Fitting a nanobody to a charged helical surface of a bacterial nucleotidyltransferase

The site on this bacterial nucleotidyltransferase posed a problem of mixed chemistry. Its helices displayed alanines, an isoleucine, a valine and a tryptophan among lysines, an arginine and aspartates. A binder had to cover nonpolar surface while accommodating charges of both signs, which are costly to take out of water.

The target sequence was: MRLDLSSFKMAITSMQQALDVLKPDSISQFNEATQSVIKAGVIQNFEFTYELSHKILKRYLVKTLPNPSDVDEMSFADMIRTGSELGLLASGWDVWKKYRAARAITSHTYDEDKADVVLSITYEFLQEAQYLLAQLERRNTGAD

The starting binder, a nanobody, was: EVQLVESGGGLVQAGGSLRLSCVASGIDLSNDVMAWYRQPPGNERDWVATIADDVTFYADSVKGRFTVSRDNAKNTLYLQMNSLEPEDTATYYCWDDDNKIWGQGTLVTVSS

Folding the sequences together gives this model.
Amino acid sequence: MRLDLSSFKMAITSMQQALDVLKPDSISQFNEATQSVIKAGVIQNFEFTYELSHKILKRYLVKTLPNPSDVDEMSFADMIRTGSELGLLASGWDVWKKYRAARAITSHTYDEDKADVVLSITYEFLQEAQYLLAQLERRNTGAD
Amino acid sequence: EVQLVESGGGLVQAGGSLRLSCVASGIDLSNDVMAWYRQPPGNERDWVATIADDVTFYADSVKGRFTVSRDNAKNTLYLQMNSLEPEDTATYYCWDDDNKIWGQGTLVTVSS
């Protein structure tokens, strides 16, 4: 089985770099306007990496499950439960619903309260995305 | 037809409580990300709270005073509002993020 993980890996790298800039020692050197731009950038990286996590997990399941058409009928929750059962995800649905809620919050106009909520979960989400990438890399043989 | 209908708004004195309801029809909201927004007079619509399953998030201005919940058997989203302040005066809207649908709104007026 072979998946192209290059976009997912780049998204994770970008998100890690964005979170490094958000660290207190780094962010405090910028004025308030610049800090807001940096925070908006971190939120955009979260959105992109979240969507790629969903897409790559779906593609893996399509390639590996006995009936690929069943994947198109799966809810996001069912994909996460299946991914967790297969050892692809460190956390189950009880954690991932938090990320889904955070992603939904970003879907409207920028709001500082929304930004703070989303930013509060981005480090944990990065760890989850890194875990998924590592699991997919271990299973990505190129010969299948 | 998919609809969200809010109710429970009205006039209340500062320090009082209200419970808003949002009844969904044409959809099952139990698996959806649902939210409350409010629009103060002459202002833009502000986020109040979000619920996904049992996960909840609140704007800082309402945290500790408002509670979002839902009753899946009644297909209804709730907002319990306690310790109301005049600044809470607004039209309150229910939002279904999965279906991208707003309710019609219910007016809450908090008098000093």

All structures and effects on binding described here were computed, and none was measured. Residues are numbered sequentially along each chain, without an antibody scheme.

In the starting model, the binder's CDR2 loop ran along the target from Lys97 to Ile105, while CDR3 met the target's Arg100, Ala104, Ser107 and His108. The binder's framework also contributed, with Trp47 lying against the target's Ile105, Asp113, Lys114 and Val117. Each design applied one or two swaps to the parent sequence, meaning the best binder up to that point.

The first design changed Phe57 to Ser, and predicted affinity decreased sharply. The phenyl ring had covered the target's Ala101, Ile105 and Val117, whereas the serine variant could not be placed reliably on the target. A small polar side chain probably left this hydrophobic patch uncovered. The starting binder remained the parent sequence.

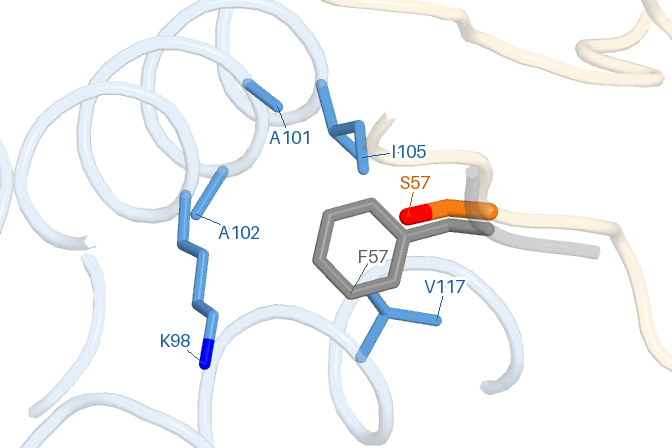
Phe57 to Ser is shown near target Ala101, Ile105 and Val117, with the old side chain gray, the new one orange and target residues blue. In every panel, a dashed line is a polar contact in that particular model; the text follows the consensus of the predictions, so the two can differ.

Swapping Asp54 to Trp together with Ala59 to Asn brought a large predicted loss. Asp54 had formed a salt bridge with the target's Lys97, and Ala59 had rested against the target's Asp113. No dependable binding arrangement emerged. Removing the salt bridge was a plausible cause, but the two swaps could not be judged separately.

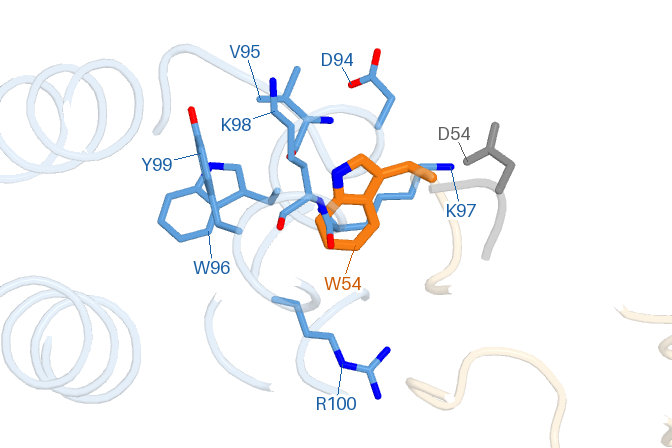
Asp54 to Trp is shown near target Lys97 and Lys98, with the variant laid onto the parent's pose.

The next design combined Asp53 to Val with Asp97 to Glu, and predicted affinity fell steeply. Asp53 had paired with the target's Lys97, while the binder's Asp97 had touched target Ala104 and hydrogen-bonded to target Ser107. The variant's position was too uncertain to read new contacts. Either the missing charge or the longer acid could have been responsible.

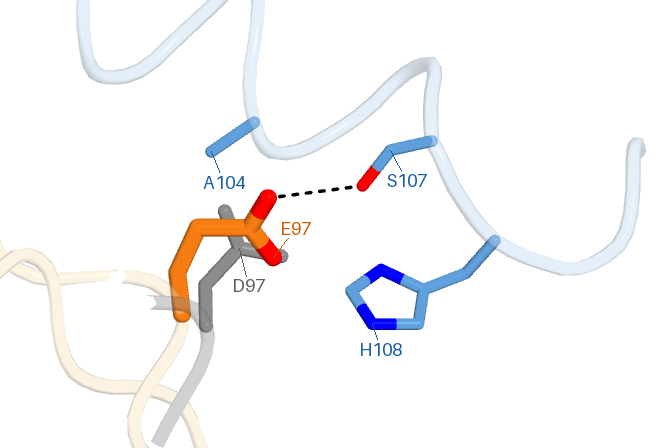
Asp97 to Glu is shown beside target Ala104, Ser107 and His108.

Changing Ala52 to Glu and Val55 to Glu produced a large predicted loss. Ala52 had sat against target Ala101, and Val55 against target Lys97 and Lys98. The variant gave no trustworthy complex. Nearby lysines can make acids look attractive, but these positions may have faced mainly hydrocarbon, including the lysine stems, where a carboxylate would be hard to bury.

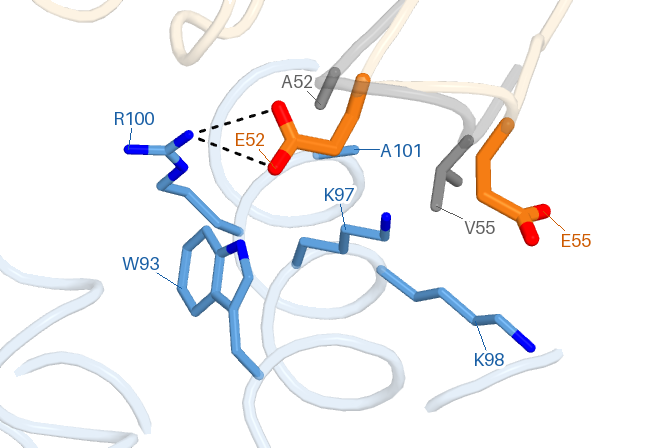
Ala52 to Glu and Val55 to Glu are shown with target Trp93, Lys97, Lys98, Arg100 and Ala101.

With Asp53 to Glu alone, predicted affinity increased. The glutamate kept the aspartate's contact and salt bridge with target Lys97, and it also lay against target Trp93 and formed a hydrogen bond to it. One extra methylene apparently let the same charge reach both partners. This design became the parent sequence.

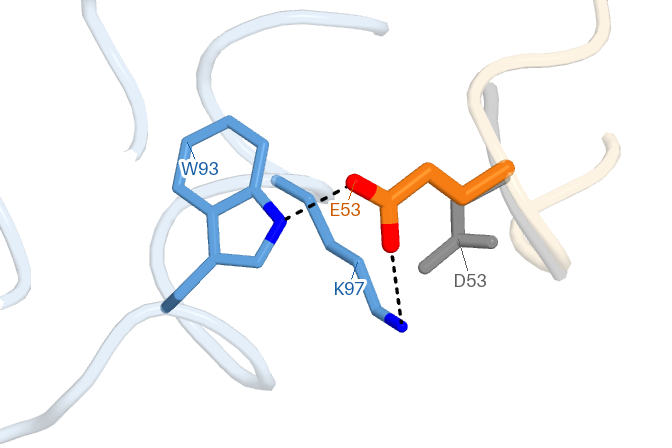
Asp53 to Glu is shown beside target Trp93 and Lys97.

On that background, Ala52 to Pro caused a large decrease in predicted affinity. Alanine had only grazed target Lys97 and Ala101 in this parent, and the proline variant had no reliable placement. With so little contact to lose, the cause may have lain in the backbone, since proline restricts loop shape and lacks an amide hydrogen.

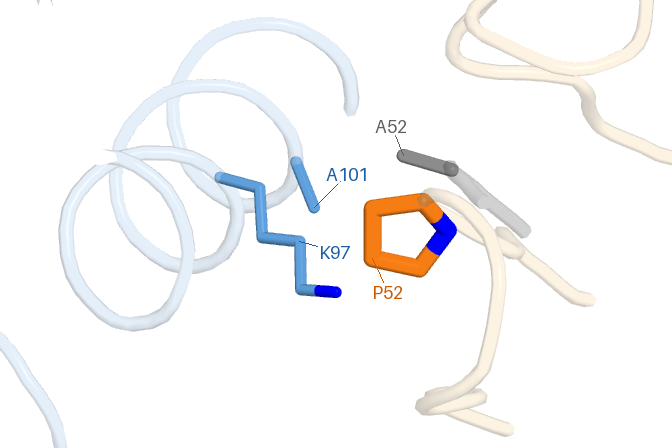
Ala52 to Pro is shown next to target Lys97 and Ala101.

Pairing Ala52 to Leu with Phe57 to Leu gave a large predicted gain. Leu52 reached the target's Trp93, Lys97 and Arg100, while Leu57 kept contact with target Ala101 and Val117 but gave up Ile105. Elsewhere, the binder's Asp97 gained a salt bridge to target Arg100, its Asn31 lost a backbone hydrogen bond to that arginine, and its Val55 lost contact with target Lys98. Better filling of the space at position 52 was an appealing explanation, although neither swap was tested alone. Both joined Glu53 in the new parent sequence.

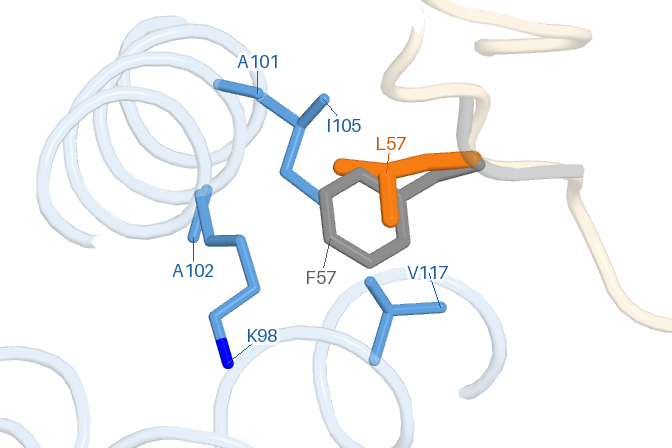
Phe57 to Leu is shown among target Ala101, Ile105 and Val117.

Changing Asp98 to Glu left predicted affinity about the same. Both acids formed a salt bridge with target Arg100, and the added length found no new partner. The parent sequence kept Asp98.

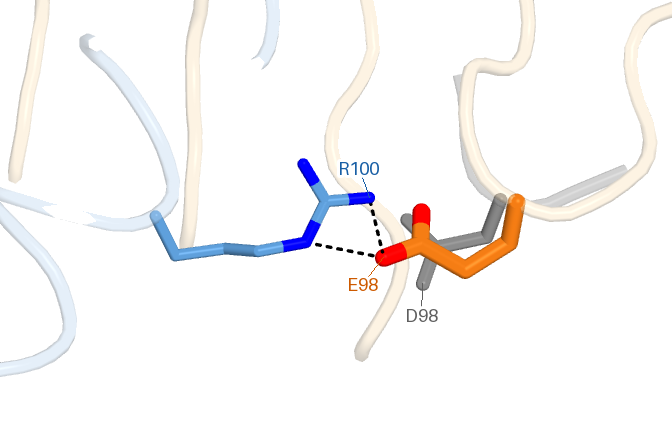
Asp98 to Glu is shown with target Arg100.

The swap of Glu53 to Ile led to a predicted loss. Isoleucine touched target Trp93 and Lys97, but it could supply neither glutamate's hydrogen bond to the tryptophan nor its salt bridge to the lysine. Nonpolar contact seemed an inadequate substitute for these polar bonds, and Glu53 stayed.

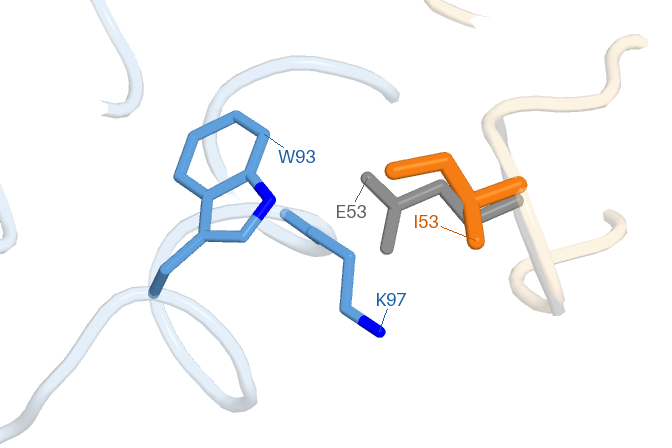
Glu53 to Ile is shown near target Trp93 and Lys97.

After a swap of Ala59 to Arg, predicted affinity was essentially unchanged. Arginine preserved the contact with target Asp113 and added salt bridges to it and to target Asp111, while the binder's Val55 regained target Lys98. The cost of desolvating and ordering a long side chain may have cancelled the benefit. The swap was not carried forward.

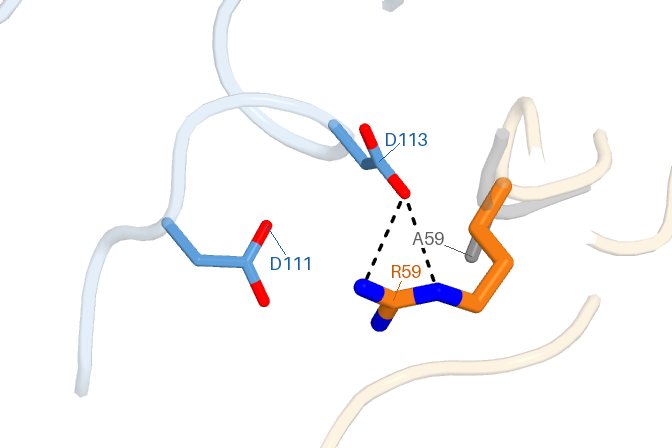
Ala59 to Arg is shown beside target Asp111 and Asp113.

Combining Glu53 to Phe with Ala59 to His decreased predicted affinity greatly. Phenylalanine lay against target Trp93 and Lys97 without glutamate's polar bonds, and histidine touched target Asp113 as alanine had. The result agreed with the isoleucine design in suggesting that position 53 favored an acid, though the histidine may have added to the loss.

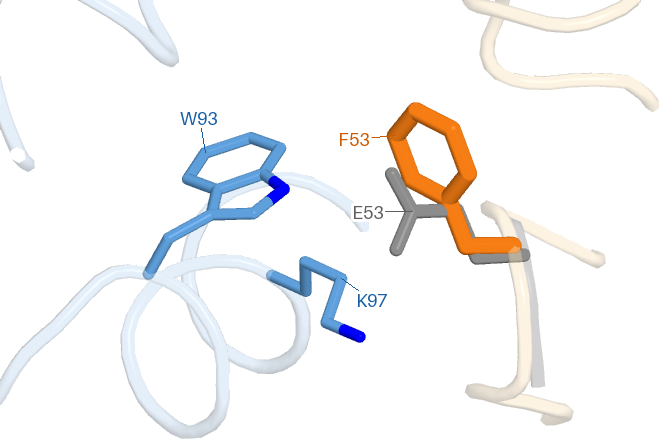
Glu53 to Phe is shown with target Trp93 and Lys97.

A design carrying Leu52 to Met and Leu57 to Ala showed a large predicted loss. Methionine retained target Trp93 and Lys97 but lost Arg100. Alanine only brushed target Ile105 and Val117, where leucine had sat against Ala101 and Val117. Both swaps thinned the nonpolar contact, so either could have mattered.

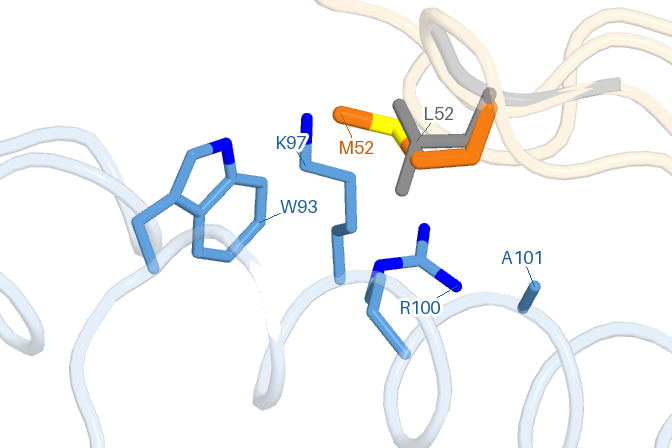
Leu52 to Met is shown among target Trp93, Lys97, Arg100 and Ala101.

When Leu57 to Tyr accompanied Asp97 to Gly, predicted affinity held roughly level. Tyrosine spread over target Ala101, Ala102, Ile105 and Val117 and hydrogen-bonded to the backbone of target Lys98. Glycine gave up aspartate's contact with target Ala104 and replaced its salt bridge to target Arg100 with a backbone hydrogen bond, while the binder's Trp95 picked up Ala104. A gain at one position may have offset a loss at the other, or both swaps may have been neutral. The parent sequence was retained.

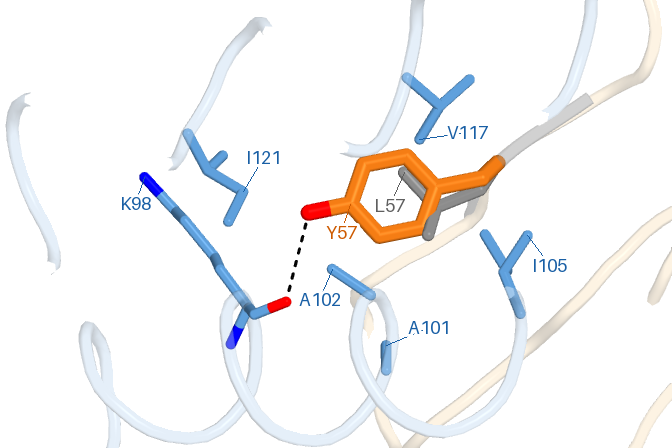
Leu57 to Tyr is shown near target Lys98, Ala101, Ala102, Ile105 and Val117.

Swapping Leu52 to Asp sent predicted affinity down sharply. Aspartate formed a salt bridge with target Arg100, but leucine's close fit against target Trp93, Lys97 and Arg100 disappeared. The binder's Asp97 and Asp98 also lost their bridges to that arginine. The new acid appeared to compete for a charge that already had partners, and contacts gained by the binder's Tyr37, Trp47 and Val55 did not compensate.

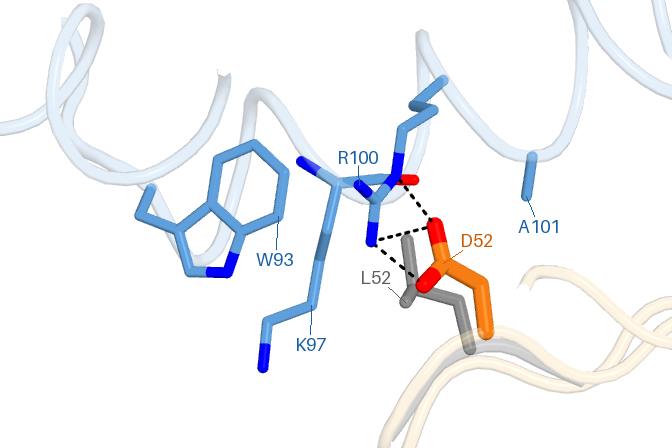
Leu52 to Asp is shown with target Trp93, Lys97, Arg100 and Ala101.

Changing Val55 to Gly resulted in a large predicted loss. Valine had leaned on target Lys97, and the glycine variant yielded no dependable complex. Removing the side chain presumably cost that contact and may also have loosened CDR2.

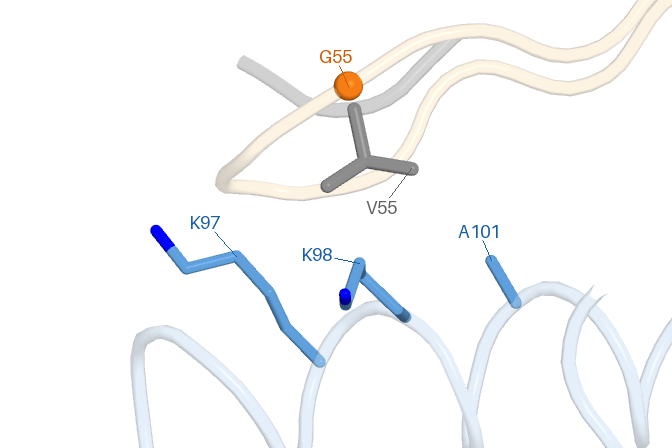
Val55 to Gly is shown near target Lys97, Lys98 and Ala101, with the variant laid onto the parent's pose.

The best design overall carried Ala52 to Leu, Asp53 to Glu and Phe57 to Leu. Its predicted affinity was far above that of the start, and its interface was modelled with confidence.

Its sequence was: EVQLVESGGGLVQAGGSLRLSCVASGIDLSNDVMAWYRQPPGNERDWVATILEDVTLYADSVKGRFTVSRDNAKNTLYLQMNSLEPEDTATYYCWDDDNKIWGQGTLVTVSS

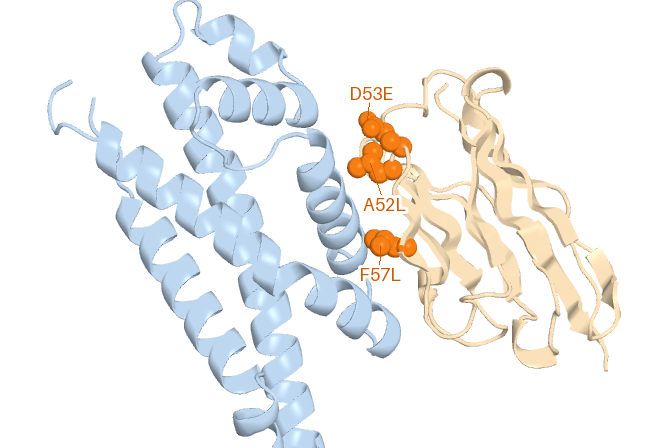
The whole final complex is shown with the target pale blue, the binder pale orange and the side chains that differ from the start as orange spheres.

The predictions favored a binder whose CDR2 placed nonpolar and acidic side chains side by side. Position 53 did best with glutamate, long enough to bond with both target Trp93 and Lys97. The best design had leucine at 52, against target Trp93, Lys97 and Arg100, and valine at 55, along target Lys97. Position 57 appeared to need a sizeable, largely hydrophobic side chain over target Ala101 and Val117, with leucine, phenylalanine and tyrosine each accommodated in its own background.

Around this core, the binder's Asp54 paired with target Lys97, and its Asp97 and Asp98 with target Arg100. Its Trp47 covered target Ile105, Lys114 and Val117, and its Trp95 and Trp102 met target His108, although these tryptophans were never varied. The predictions disfavored proline or aspartate at 52, a nonpolar residue at 53, glycine at 55 and a small side chain at 57. Extra salt bridges from position 59 brought no predicted gain, and one obtained at the expense of nonpolar contact at 52 came with a large predicted loss.